Client: The target is Barstar (barnase inhibitor) from Janibacter.

Target sequence: MGLYVKYNVGVAGLIAVADIAFPELMEVDGLVFIKARYAGFSQKTLDDWRERLGDDGAALARVVNNFVVWDELDVDGDGDDISDVMAAEFIAECWRARAAADFPDRNIVVEVVDQYGPTVVMYEPNV

Starting minibinder: SVPELIVQAQETYDELKATVARFQEYEAAGEENSEIGRMLAKRIGQLADRFESLLLSAFSQFFNN

Co-folded model of the target and the binder:
């Protein structure tokens, strides 16, 4: 098996992991979203959330831009609480770097909250 | 420092994605074994190694402070 095949197979796996830490961001209607997560919502689901949340853009961003460690990384329950918190805190720091690079003039907040276990959320307050 | 390592990892990841996309164009054209195709494949390996090293260093240093 050549070096070419080895690196291409390993690179695809590395890119999948890296997209968790450094997700592509987009702006829709003045709000910053993680592109892949925004795209995962059907228009009906987005309309339902917008109706429920009214004009609260920070709340809508929190609904879309979240990463629940228990659901995303610890699916089989093999991780421990310390490792799950460590993963969340590191991902949050990576999200802060991505947001600062892409939107340097915006006040984008990334937090780790206790919501069904460690959860990373990203939003812009007062939008 | 950890912020510098994370930024370097992010920049390396962005370059890795761009290089993979370009290599995939060569694959689609049947040119993956051309001189440029092989150069891109080698560069992808180098970028992947650098990204992994930077990310692991950032992770390790983040939790040792």
């Amino acid at each position: 098996m050549g070096l070419y095949v080895k690196y291409n197979v390993g690179v695809a796996g590395l890119i999948a992991v890296a997209d968790i830490a450094f997700p592509e961001l987009m702006e829709v209607d003045g709000l910053v979203f993680i592109k892949a997560r925004y795209a995962g919502f059907s228009q009906k689901t987005l309309d339902d959330w917008r109706e429920r949340l009214g004009d609260d853009g920070a709340a809508l961003a929190r609904v879309v831009n979240n990463f629940v460690v228990w659901d995303e990384l610890d699916v089989d329950g093999d991780g421990d609480d310390i490792s799950d918190v460590m993963a969340a805190e590191f991902i949050a720091e990576c999200w802060r770097a991505r947001a600062a690079a892409d939107f340097p003039d915006r006040n984008i907040v990334v937090e780790v909250v206790d919501q069904y276990g460690p959860t990373v959320v990203m939003y812009e307050p007062n939008v | 420092s950890v912020p510098e390592l994370i930024v370097q990892a992010q920049e390396t990841y962005d370059e890795l994605k761009a290089t993979v996309a370009r290599f995939q164009e060569y694959e689609a054209a049947g040119e993956e074994n051309s001189e440029i195709g092989r150069m891109l494949a080698k560069r992808i390996g180098q970028l992947a190694d650098r990204f992994e090293s930077l990310l692991l260093s950032a992770f390790s240093q983040f939790f040792n402070n």

Consultant: Every binding outcome here is computed from a predicted structure, and neither is measured.

Client: What does Phe62His do in the binder's second helix?

Consultant: Computed binding goes down. Phe62 lies against the target's Glu89, Phe90 and Glu93, while histidine keeps only the latter two. A smaller, more polar ring probably covers this helical surface less well.

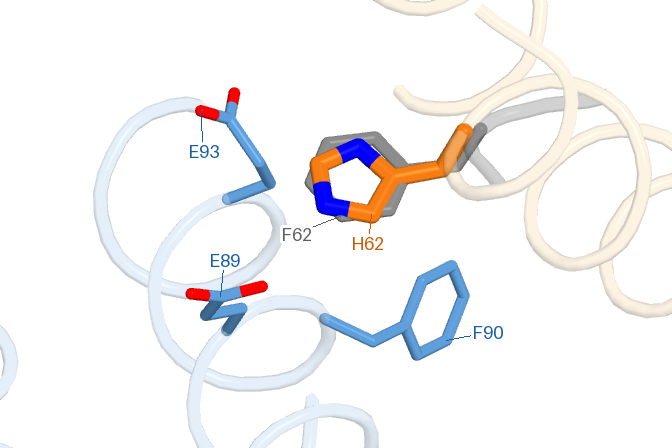
Phe62His is shown with the old side chain in gray, the new one in orange, and target residues Glu89, Phe90 and Glu93 in blue. The close-ups each come from a single predicted structure, whose polar contacts are dashed; the text follows the consensus of the predictions, so the two can differ.

Client: And Ala41Leu, in the same helix?

Consultant: It is neutral in silico. Neither side chain makes lasting contact with the target, so the added hydrophobic bulk appears to have no partner.

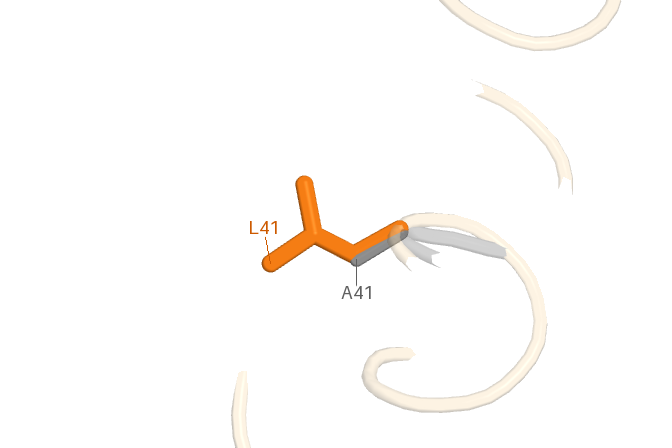
Ala41Leu is shown with the old binder laid onto the new pose and no target residue close enough to draw.

Client: How does Tyr13Asn fare in the first helix?

Consultant: Computed binding holds about level. Tyr13 touches the target's Ile15, Ala18, Asp19 and Phe22 and hydrogen-bonds to Asp19, whereas asparagine only grazes Ala18 and Phe22. Other changes may compensate: binder Lys17 trades a like-charge encounter with target Arg98 for a salt bridge with Asp19, and binder Glu52 reaches target Leu14.

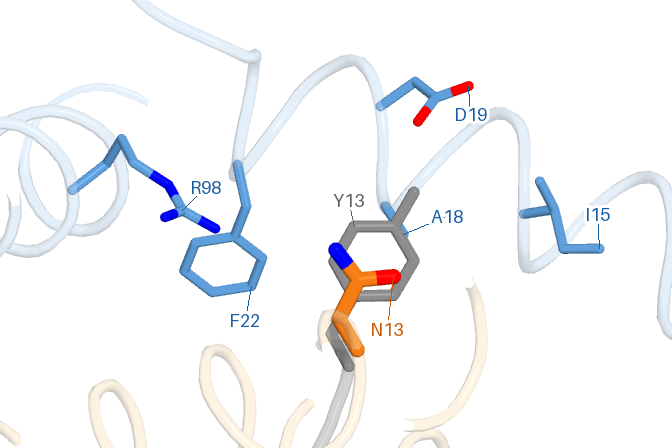
Tyr13Asn is shown with target residues Ile15, Ala18, Asp19, Phe22 and Arg98.

Client: What about Tyr13Phe?

Consultant: The prediction is again essentially unchanged. Phenylalanine keeps tyrosine's packing partners but lacks the hydroxyl that bonds to target Asp19. Binder Lys17 once more leaves target Arg98 for Asp19, perhaps offsetting that loss, while binder Ala9 loses touch with target Phe22.

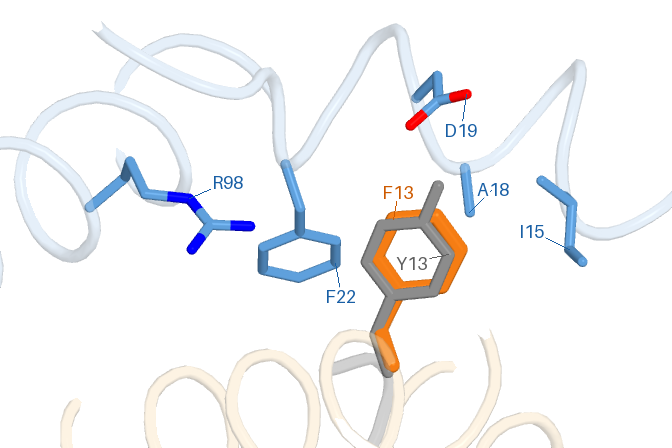
Tyr13Phe appears beside target residues Ile15, Ala18, Asp19, Phe22 and Arg98.

Client: What happens with Gln10Leu, a turn earlier?

Consultant: It is predicted to stabilize the complex, and this candidate becomes the template, the design that further substitutions build on. Gln10 rests against the target's Phe22 and Arg98 and hydrogen-bonds to the Arg98 backbone. Leucine gives up that bond, keeps both neighbors and adds target Ala97 as the pose shifts. Nonpolar packing seems to be worth more here than the hydrogen bond.

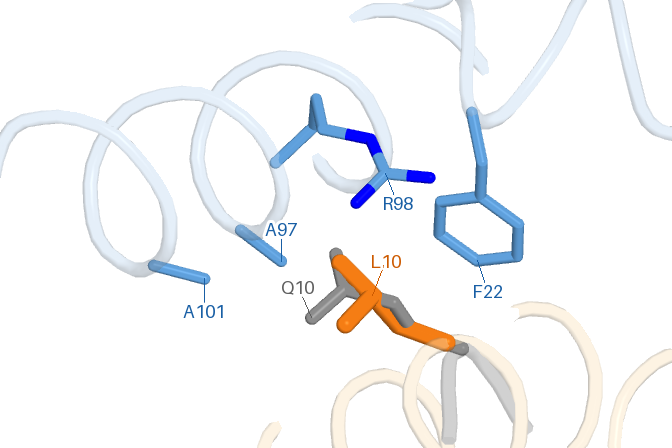
Gln10Leu is shown with target residues Phe22, Ala97, Arg98 and Ala101.

Client: And Gln24Glu, farther along that helix?

Consultant: It performs much like the template in silico. Neither residue engages the target consistently, which may be why the new negative charge matters little.

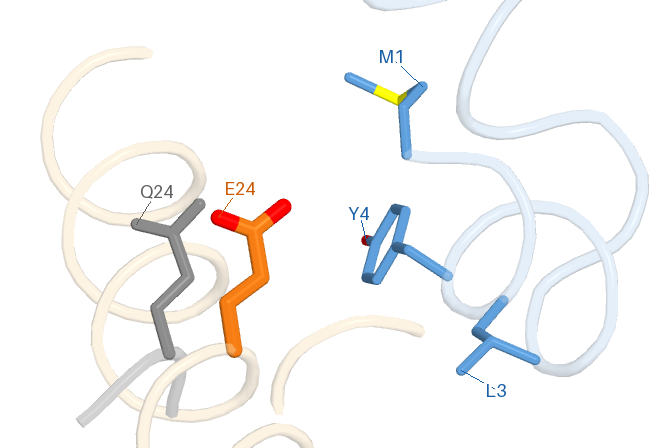
Gln24Glu appears with target residues Met1, Leu3 and Tyr4.

Client: What does Pro3Gln do near the binder's N-terminus?

Consultant: Computed binding stays about the same. Proline has no regular partner, while glutamine hydrogen-bonds to target Glu93. Such a bond may merely replace bonds to water, and the template keeps proline.

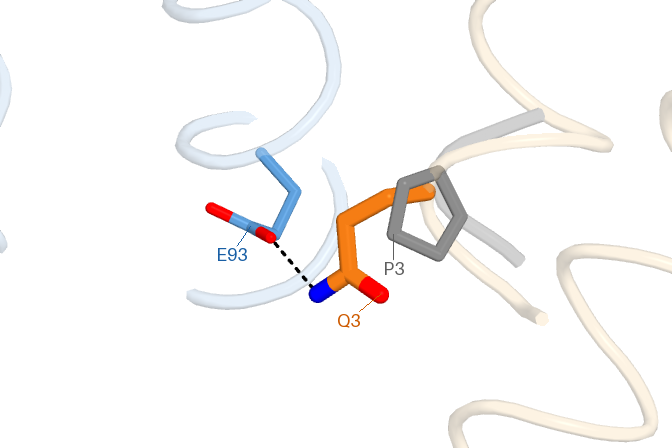
Pro3Gln is shown with target residue Glu93.

Client: How about Asp14Asn in the first helix?

Consultant: That substitution is computed to be unfavorable. Binder Asp14 forms a salt bridge with target Arg98, which asparagine hardly reaches. Elsewhere, binder Tyr13 gains contact with target Ile15, and binder Phe63 loses target Phe90. Since aspartate and asparagine are similar in size, the missing charge is the likely cause.

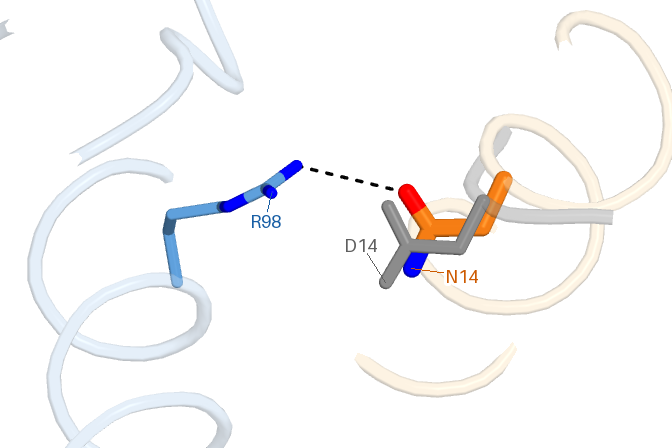
Asp14Asn is shown with target residue Arg98.

Client: What is the result for Tyr13Ala?

Consultant: Computed binding goes up, making Gln10Leu/Tyr13Ala the template. Tyrosine's hydrogen bond to target Asp19 disappears, and its packing against Ala18 and Phe22 dwindles to a light touch. The pose shifts: binder Leu16 meets target Ile15, binder Ile44 meets target Val11, and binder Lys17 hydrogen-bonds to the target's Phe22 backbone, although binder Ile6 loses target Cys94.

A very small side chain may let the helices settle differently. Asparagine also shortens this position, without a gain, but it is polar, larger than alanine and paired with Gln10, so the comparison cannot isolate size.

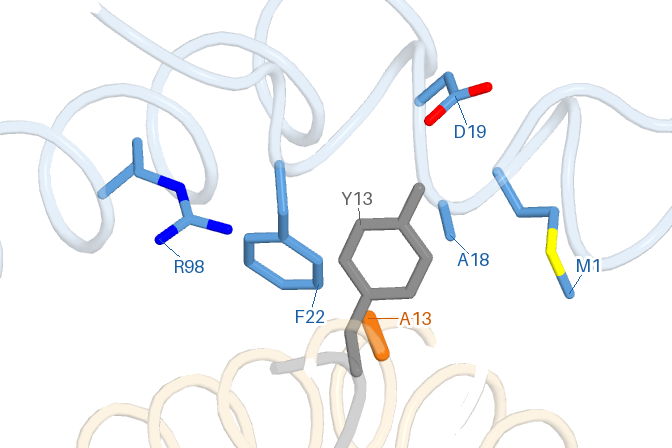
Tyr13Ala appears with target residues Met1, Ala18, Asp19, Phe22 and Arg98.

Client: What does Leu55Phe do in the second helix?

Consultant: It is computed to be neutral, so leucine stays. Leu55 already touches the target's Phe22 and Phe90. Phenylalanine adds target Val17 and Ala21, and binder Ile6 picks up Phe90. The contacts do not explain why this broader packing brings no benefit.

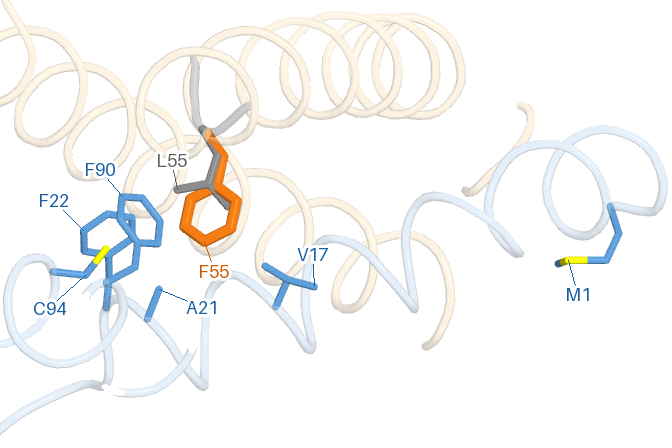
Leu55Phe is shown with target residues Met1, Val17, Ala21, Phe22, Phe90 and Cys94.

Client: And Glu52Trp, one turn back?

Consultant: The predicted stability of the complex is about the same. Glutamate and tryptophan both lean on target Leu14, so the large ring finds no new partner. Binder Ile6 regains target Cys94 with no evident effect.

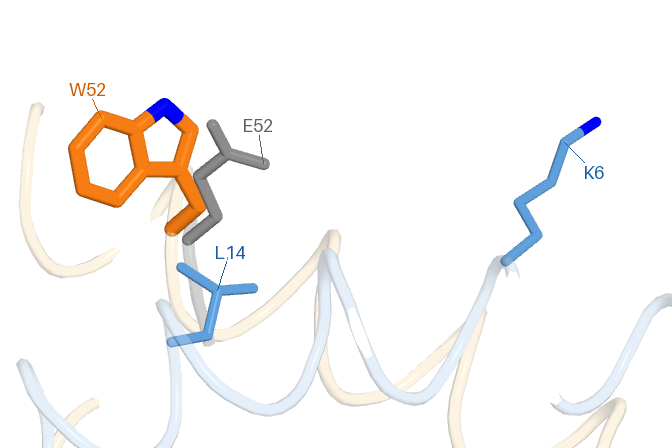
Glu52Trp appears beside target residues Lys6 and Leu14.

Client: How does Phe59Val fare, later in that helix?

Consultant: This candidate roughly ties with the template in silico and is not carried forward. Phe59 touches the target's Met86 and Phe90, and valine retains only Phe90. Binder Ile6 gains target Phe90 and Cys94, while target Phe22 loses its hydrogen bond from binder Lys17 and its contact with binder Leu55. These changes may cancel out.

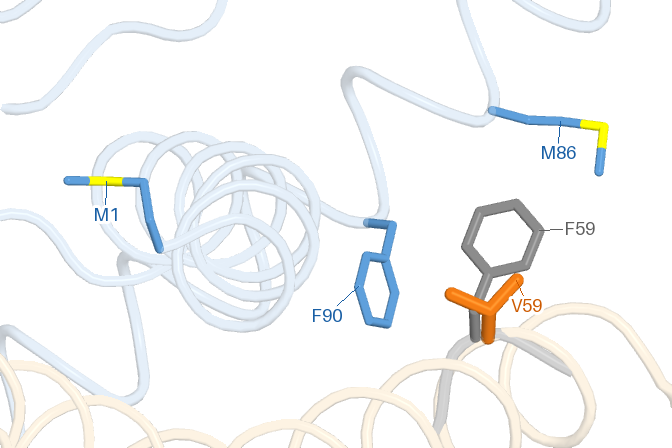
Phe59Val is shown with target residues Met1, Met86 and Phe90.

Client: What about Glu52Ala?

Consultant: Computed binding shows no real change. Even alanine reaches target Leu14, as glutamate does. With acidic, aromatic and small residues performing alike, binder position 52 looks tolerant, and the template keeps Glu52.

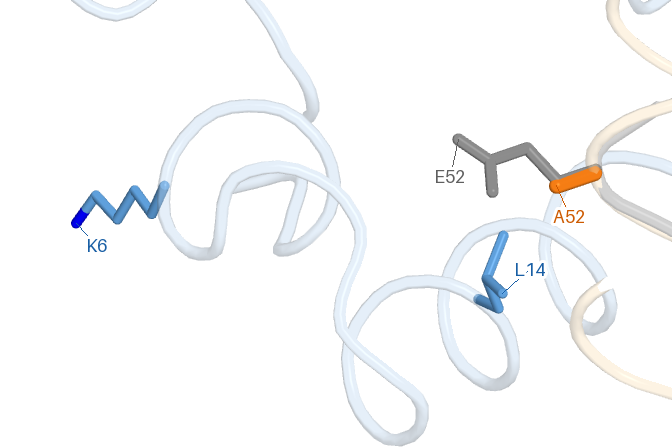
Glu52Ala is shown with target residues Lys6 and Leu14.

Client: Back in the first helix, what does Leu10Phe do?

Consultant: It is predicted to destabilize the complex. The ring keeps leucine's target partners, Phe22, Ala97 and Arg98, and adds Ala101. Binder Ile6 and Ile44 also gain target Ala97 and Tyr7, respectively. However, binder Leu16 loses target Ile15, binder Phe51 loses target Val17, and the Lys17 hydrogen bond to the target's backbone goes. The bulkier residue may fit locally at the expense of packing elsewhere.

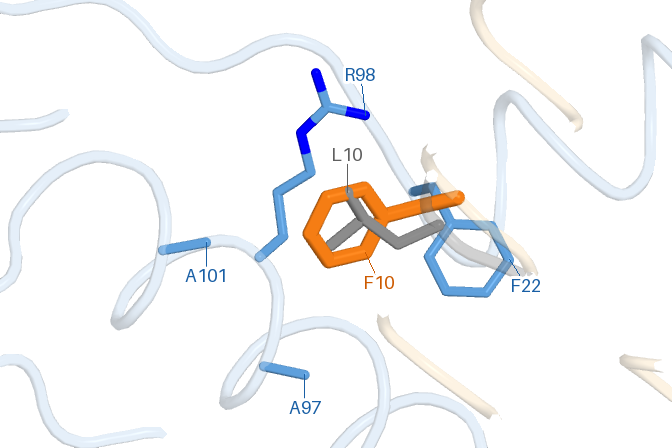
Leu10Phe appears with target residues Phe22, Ala97, Arg98 and Ala101.

Client: And Phe63Val, near the binder's C-terminus?

Consultant: It outperforms the template in silico and is carried forward. Phe63 touches the target's Met86 and Phe90, whereas valine touches only Met86. Binder Ile6 gains target Phe90 and Cys94, and binder Lys17 loses its bond to the target's Phe22 backbone. Less bulk may ease packing around Phe90, but Ile6 makes the same gains in the neutral Phe59Val candidate, so those contacts alone do not explain the result.

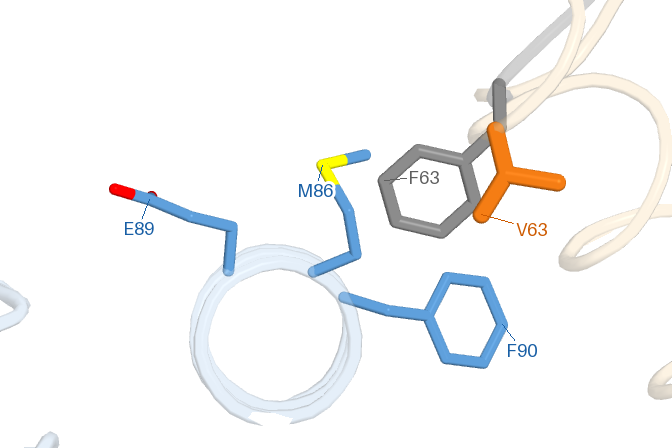
Phe63Val is shown with target residues Met86, Glu89 and Phe90.

Client: What happens with Leu10Ile?

Consultant: Computed binding goes down, so the template keeps leucine. Both isomers touch the target's Phe22, Ala97 and Arg98. Binder Val20 replaces Leu16 against target Ile15, while binder Ile6 loses target Phe90 and binder Phe51 loses target Val17. Isoleucine branches closer to the backbone, which may alter how the helix sits.

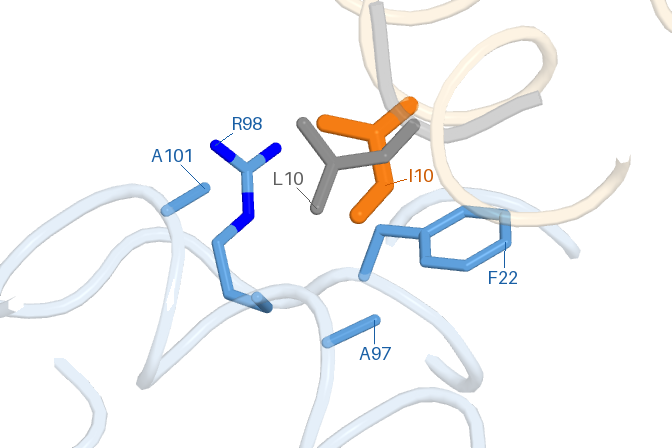
Leu10Ile appears with target residues Phe22, Ala97, Arg98 and Ala101.

Client: Which candidate is best overall?

Consultant: Gln10Leu/Tyr13Ala/Phe63Val, which outperforms the starting design in silico by a wide margin and has a confidently predicted interface.

Its sequence is: SVPELIVQALETADELKATVARFQEYEAAGEENSEIGRMLAKRIGQLADRFESLLLSAFSQFVNN

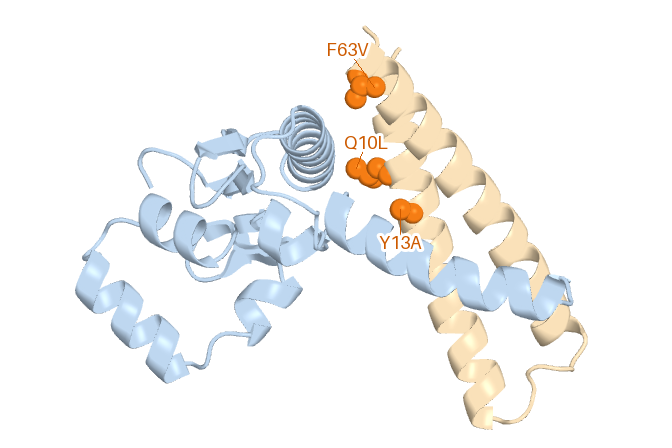
The whole final complex is shown with the target in pale blue, the binder in pale orange, and the side chains that differ from the start as orange spheres.

Client: What does this target want from a binder?

Consultant: The predictions favor a mostly hydrophobic face covering the target's loop residue Phe22 and the helices around it. From the binder's first helix, Ile6, Ala9 and Leu10 gather around Phe22, and Leu16 meets target Ile15. From the second, Ile44 and Phe51 cover the target helix bearing Val11, Leu14, Val17 and Ala18, while Leu55, Ala58, Phe59 and Phe62 surround target Phe90. Salt bridges join binder Asp14 to target Arg98 and binder Lys17 to target Asp19. Several of these positions are never varied, so their roles rest on modelled contacts alone.

Where binder side chains are compared, the predictions favor leucine at 10, alanine at 13, a negative charge at 14, phenylalanine over histidine at 62, and valine over phenylalanine at 63. Positions 3, 24, 41, 52, 55 and 59 tolerate the substitutions tried, without gain. The computed results argue against neutralizing Asp14, placing a polar ring at 62, or using glutamine, isoleucine or phenylalanine at 10. They also caution against adding bulk simply to make more contacts, since the fit of both helices appears to matter more.